Scientist: The target is the LPS-assembly lipoprotein LptE from Burkholderiales: MKRRSVLIFAPLLALSACGFQLRGSTNLSFNTLYVAGSETSAFVVALKRQIAATTSTRIAPDAQSAQAVFTLLGESQTQTAQAYNADGTVAQYLLRYTVRFELTTPQGKVLIAPTDLNQTSNLSYNSSATLAKANESDLLYRGMRQELINRLMFQLAAVKVN

The starting nanobody, numbered sequentially along its chain, is: QVQLVESGGGLVQPGGSLRLSCAASGFSVSLLNMGWFRQDPGKEREFVAALRASDGSAAYADSVKGRFTISRDNAKNTLYLQMNNPKPEDTAVYYCARGVPGTDVPDEKYYNYWGQGTQVTVSS

Where does it sit?

Colleague: CDR1 lies against the target's strand around Leu73, while CDR3 reaches helical Gln64, strand residue Glu102 and the Pro106 to Gly108 loop. Every structure and outcome here is computed, with no laboratory measurement.

Scientist: Round one makes Gly102Leu and Asn112Asp in the binder. The glycine grazes target Tyr34 and Asp62 to Gln64; the asparagine rests on target Gly108. Is binding tighter or looser?

Colleague: Far looser, by prediction, so we keep the parent sequence, our best so far. No reliable pose emerges, and neither substitution can be blamed alone.

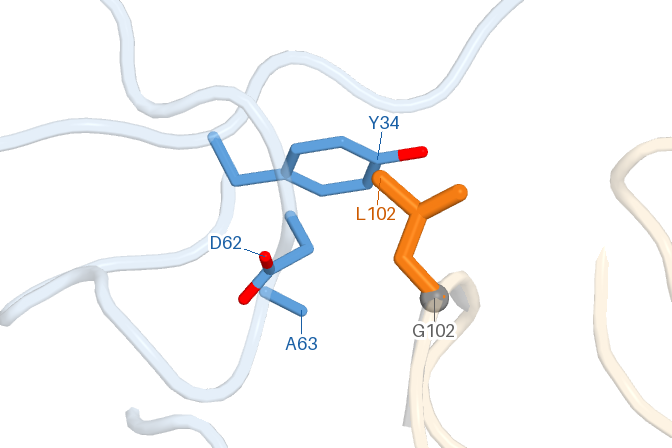
Gly102Leu overlaid on the earlier pose near Tyr34, Asp62 and Ala63, with the old side chain gray, the new orange and target residues blue. In every panel, a dashed line is a polar contact in that particular model; the text goes by what most predictions agree on, which may be fewer bonds.

Scientist: Binder Lys109 only brushes target Gln107. True or false: Lys109Ser strengthens binding.

Colleague: True, predicted binding improves, and this becomes the parent sequence. Serine makes the same glancing contact, leaving the gain unexplained.

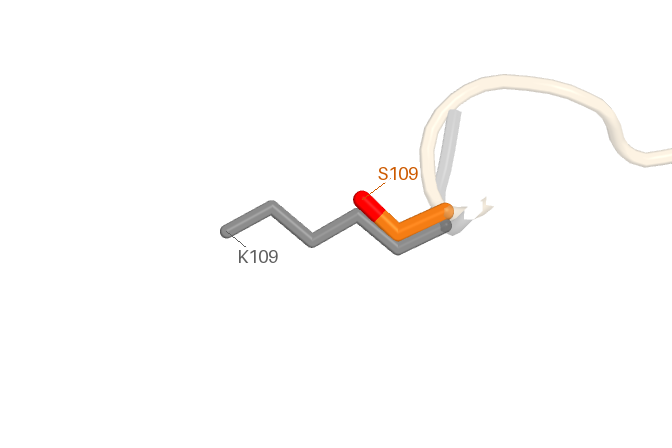
Lys109Ser, with no target residue close enough to draw.

Scientist: Would Leu31Ile, Pro101Tyr and Gly102Asp mature affinity? The leucine touches target Leu73, the proline target Ala36 and Thr71, and the glycine skims the Tyr34 patch.

Colleague: No, predicted affinity erodes sharply, with no convincing pose. Replacing both proline and glycine may reshape CDR3, though nothing is isolated.

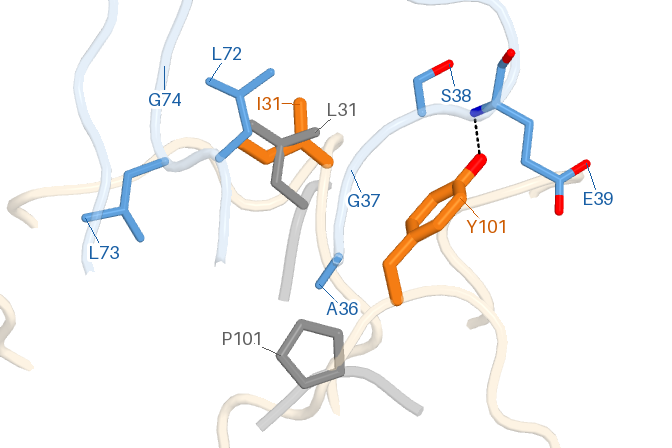
Pro101Tyr and Leu31Ile near target Ala36 to Glu39 and Leu72 to Gly74.

Scientist: Binder Ser28 hydrogen-bonds to target Leu73, backbone to backbone, and binder Leu31 leans on that leucine. What do Ser28Thr and Leu31Phe do?

Colleague: They tighten the modelled interaction, and both carry forward. Threonine adds a hydrogen bond to that backbone, while phenylalanine spreads across target Leu72, Leu73 and Gly74. Either could contribute.

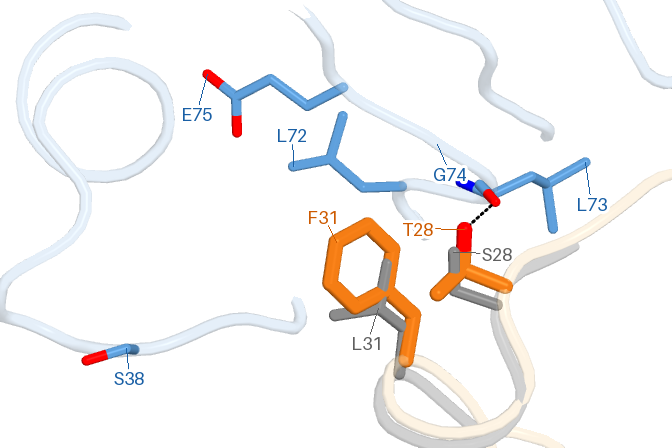
Leu31Phe and Ser28Thr near target Ser38 and Leu72 to Glu75.

Scientist: Binder Asn112 now hydrogen-bonds to target Gly108's backbone. Does Asn112Tyr help or hurt?

Colleague: It hurts in the prediction. Tyrosine bonds to target Pro106's backbone instead, but binder Thr28, Val100 and Thr103 lose contacts. The ring may nudge the nanobody out of position.

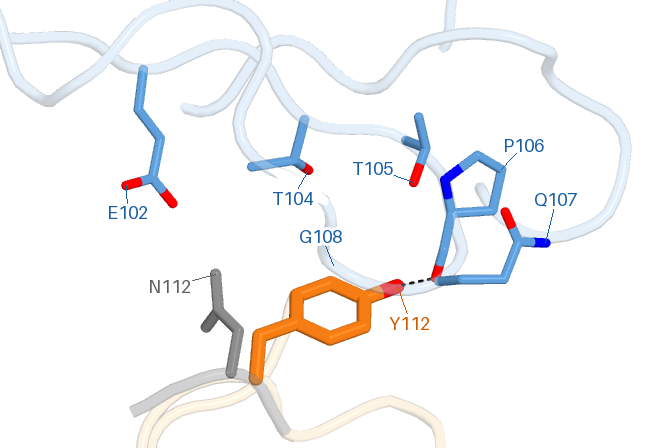
Asn112Tyr near target Glu102 and Thr104 to Gly108.

Scientist: Binder Gly102 grazes target Tyr34, Ala63 and Gln64. Is Gly102Glu alone tighter or looser?

Colleague: Much looser, as modelled, without a dependable pose. Since leucine and aspartate also appear in losing variants, I suspect limited room or a backbone shape needing glycine.

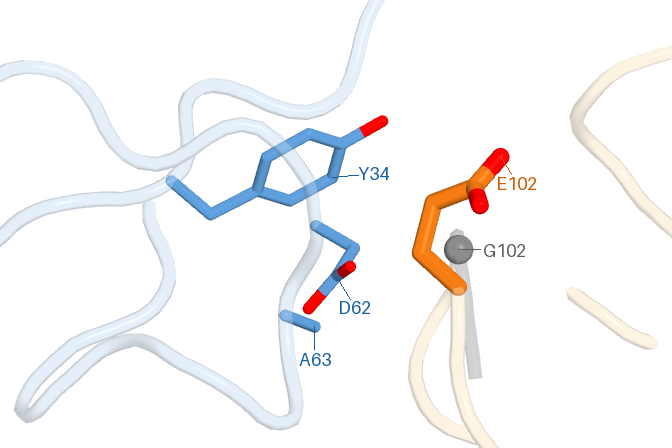
Gly102Glu near target Tyr34, Asp62 and Ala63.

Scientist: Binder Gly26's backbone bonds to target Arg100. Binder Tyr110 bonds to target Gln64 and covers Pro106 and Gln107; binder Tyr113 skims target Glu102, Val110 and Pro114. True or false: Gly26Asp, Tyr110Met and Tyr113Leu strengthen binding.

Colleague: False; predicted binding is far weaker, with no trustworthy pose. Methionine lacks tyrosine's ring and hydroxyl, but any of the three could matter.

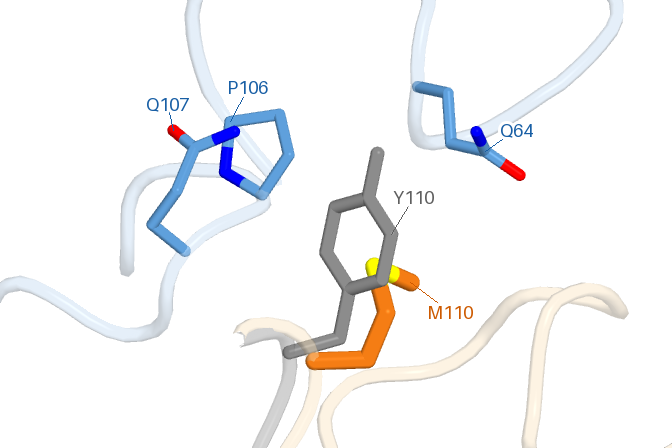
Tyr110Met overlaid on the earlier pose near target Gln64, Pro106 and Gln107.

Scientist: Binder Phe31 covers target Leu72 to Gly74, and binder Asp104 brushes target Gln64. Would Phe31Leu with Asp104Ser mature affinity?

Colleague: No, computed affinity drops steeply. The serine's backbone bonds to Gln64, but leucine reaches only Leu73. Lost coverage is a plausible cause, though removing the charge could also count.

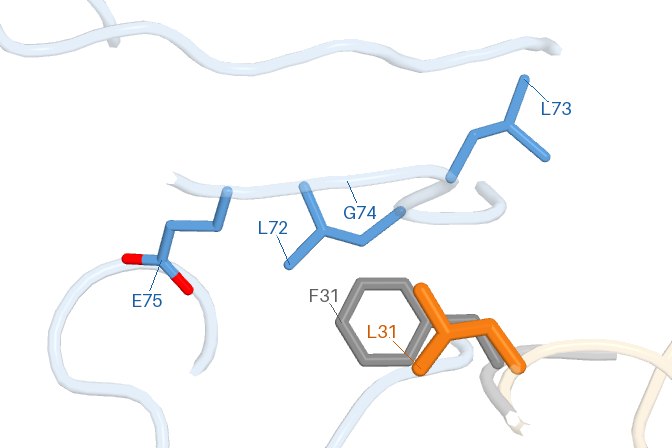
Phe31Leu near target Leu72 to Glu75.

Scientist: What do Gly26Tyr, Arg98Tyr and Gly102Leu do? The binder's glycines meet target Arg100 and the Tyr34 patch respectively, and its arginine forms a salt bridge with target Glu102.

Colleague: They greatly loosen the predicted interaction, leaving no credible pose. Losing the bridge and adding bulk at both glycines are all suspects.

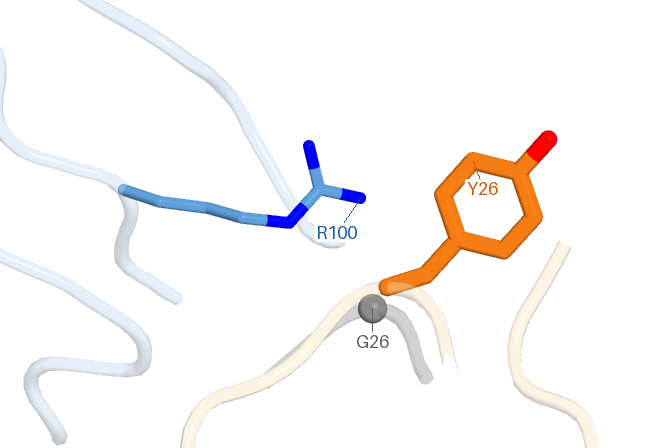
Gly26Tyr overlaid on the earlier pose near target Arg100.

Scientist: Binder Leu32 contacts target Thr71 and Leu73, the binder's own Pro106 has no lasting contact, and its Ser109 brushes target Gln107. Do Leu32Val, Pro106Arg and Ser109Lys help or hurt?

Colleague: They help in the prediction, giving a new parent sequence. Valine touches less, arginine finds no steady partner, and the restored lysine only grazes Gln107. The contacts don't explain it.

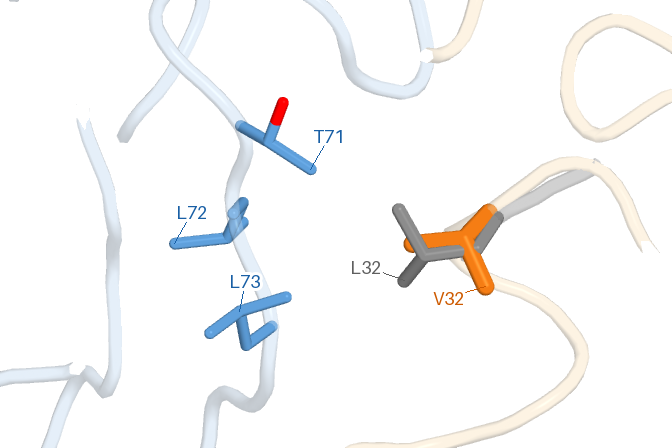
Leu32Val near target Thr71, Leu72 and Leu73.

Scientist: Binder Phe27 rests on target Leu73. Is Phe27His tighter or looser?

Colleague: Neither; it is expected to bind about as well, so phenylalanine stays. Histidine keeps the contact, suggesting either flat ring serves.

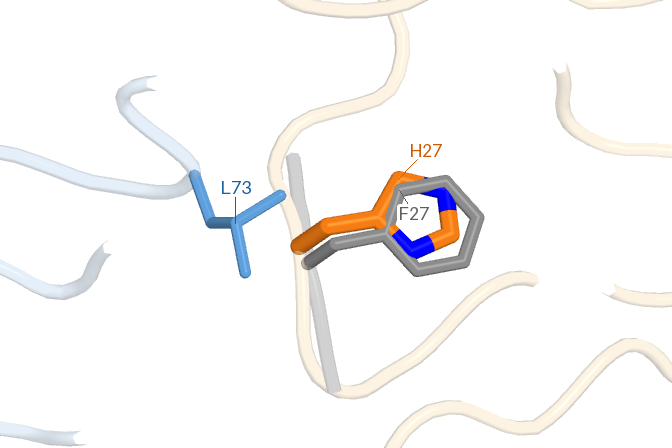
Phe27His beside target Leu73.

Scientist: Binder Val100 sits against target Val69 and Pro106, and binder Tyr110 spans target Gln64, Pro106 and Gln107. True or false: Val100Leu with Tyr110Asp strengthens binding.

Colleague: False; predicted binding weakens. Leucine only skims the target loop and aspartate has no steady contact. Binder Phe31 and Pro101 gain contacts, but Thr103, Asp104 and Asn112 lose some, suggesting CDR3 shifts.

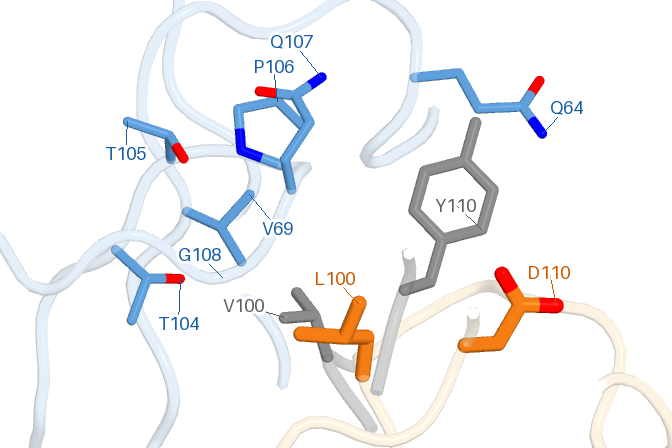
Val100Leu and Tyr110Asp near target Gln64, Val69 and Thr104 to Gly108.

Scientist: Binder Arg98 pairs with target Glu102. Would Arg98Leu mature affinity?

Colleague: No, modelled affinity falls heavily, and no pose is convincing. Leucine offers the carboxylate neither charge nor hydrogen bonds, so the bridge looks like an anchor.

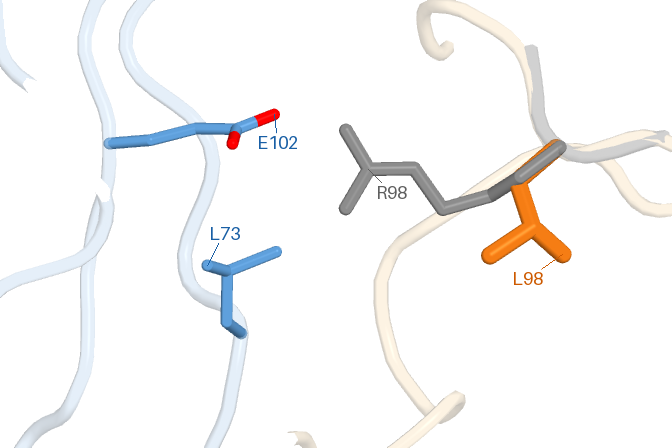
Arg98Leu overlaid on the earlier pose near target Leu73 and Glu102.

Scientist: Binder Gly102 lightly touches target Tyr34 and Asp62 to Gln64. What does Gly102Phe do?

Colleague: It loosens the computed interaction drastically, with no reliable pose. Acidic and aromatic replacements each fare badly alone, pointing to space or backbone geometry more than charge.

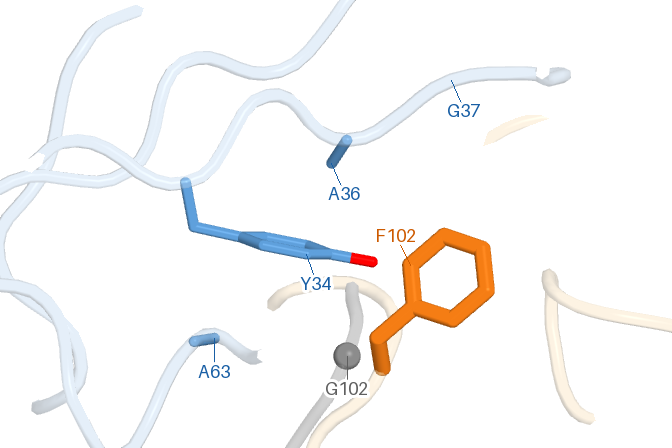
Gly102Phe near target Tyr34, Ala36, Gly37 and Ala63.

Scientist: Binder Arg98 bridges to target Glu102, and binder Lys109 skims target Gln107. Do Arg98Tyr and Lys109His help or hurt?

Colleague: They hurt badly in the prediction. Tyrosine hydrogen-bonds to Glu102 and histidine still skims Gln107. Binder Val2 reaches target Pro114, but binder Thr103 and Asp104 release target Gln64. A neutral bond probably cannot replace the charge pair, though histidine may contribute.

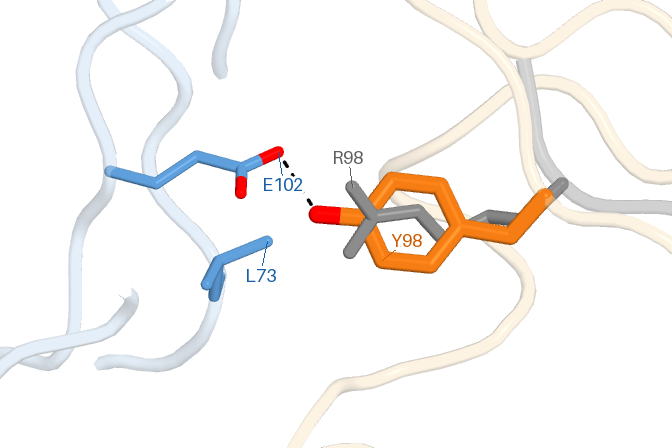
Arg98Tyr near target Leu73 and Glu102.

Scientist: Binder Phe31 covers target Leu72 to Gly74, and binder Asn112 bonds to target Gly108. Is Phe31Met with Asn112Tyr tighter or looser?

Colleague: Looser, by prediction. Methionine reaches only Leu73, while tyrosine trades the backbone bond for one to target Glu102. Asn112Tyr already loses ground alone, so methionine's share is uncertain.

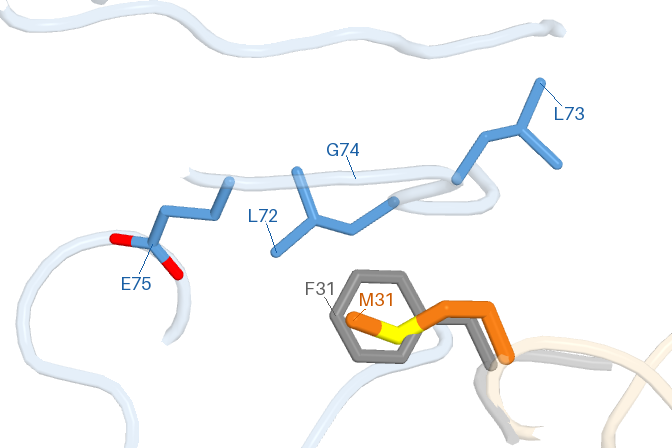
Phe31Met near target Leu72 to Glu75.

Scientist: Binder Thr28 bonds to target Leu73's backbone, and binder Pro101 nestles against target Ala36 and Thr71. True or false: Thr28Arg with Pro101Lys strengthens binding.

Colleague: False; expected binding is much weaker, with no dependable pose. Long, charged side chains may fit poorly at these close contacts, though their effects aren't separable.

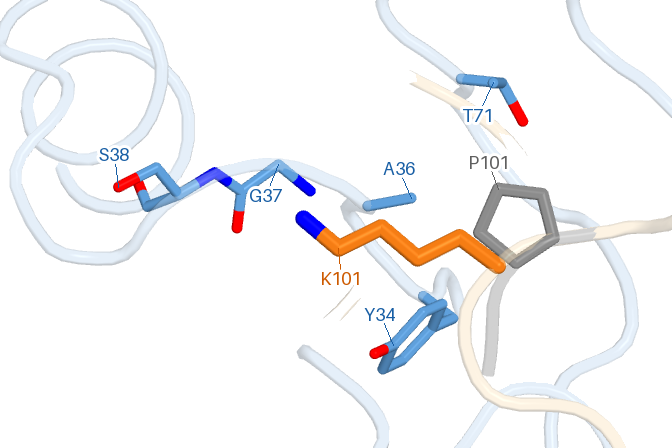
Pro101Lys overlaid on the earlier pose near target Tyr34, Ala36 to Ser38 and Thr71.

Scientist: Binder Tyr110 bonds to target Gln64 and lies over target Pro106 and Gln107. Would Tyr110Gly mature affinity?

Colleague: No, predicted affinity erodes severely. Glycine makes no lasting contact, and although binder Val2 reaches target Pro114, binder Val100, Thr103 and Asp104 lose contacts. The tyrosine probably braces CDR3 against the target.

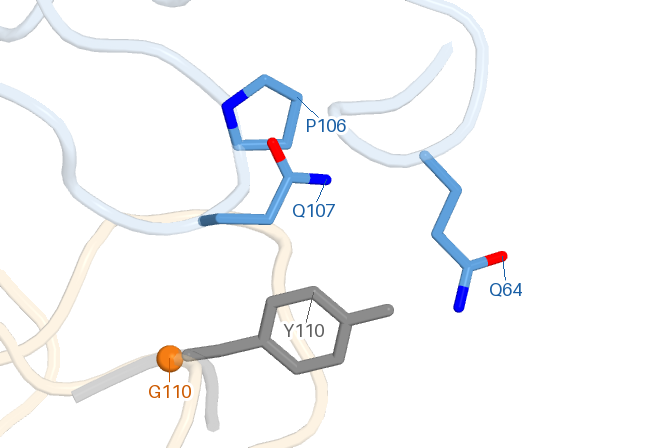
Tyr110Gly near target Gln64, Pro106 and Gln107.

Scientist: Which design is best overall?

Colleague: The round ten parent sequence, carrying Ser28Thr, Leu31Phe, Leu32Val and Pro106Arg: QVQLVESGGGLVQPGGSLRLSCAASGFTVSFVNMGWFRQDPGKEREFVAALRASDGSAAYADSVKGRFTISRDNAKNTLYLQMNNPKPEDTAVYYCARGVPGTDVRDEKYYNYWGQGTQVTVSS

It is predicted to bind far better than the start, with moderate confidence in the interface.

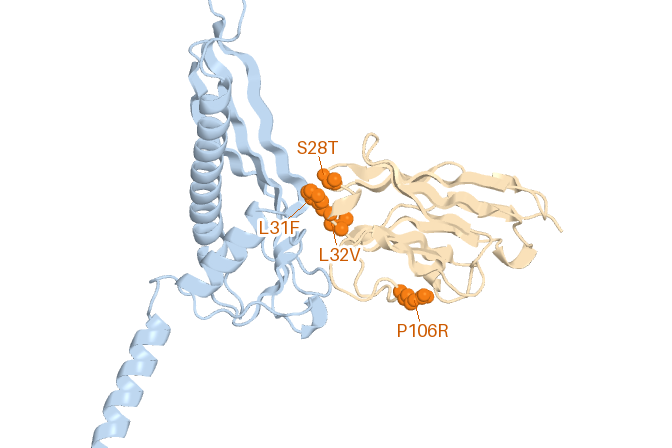
The final complex, target pale blue and binder pale orange, with side chains differing from the start as orange spheres.

Scientist: So what does this target want?

Colleague: In CDR3, the predictions favor binder Arg98's positive charge against target Glu102, Tyr110's ring and hydroxyl between target Gln64 and the Pro106 loop, and glycine at binder position 102. Compact Asn112 is preferred to tyrosine beside target Gly108. Binder Val100 and Pro101 supply small nonpolar contacts, though neither is changed alone.

In CDR1, they favor covering the target's Leu73 strand with hydrogen-bonding Thr28 and aromatic Phe31, which improve predicted binding as a pair, while position 27 accepts phenylalanine or histidine. They argue against neutralizing binder position 98, stripping the ring from 110, or adding bulk at 102 or 112.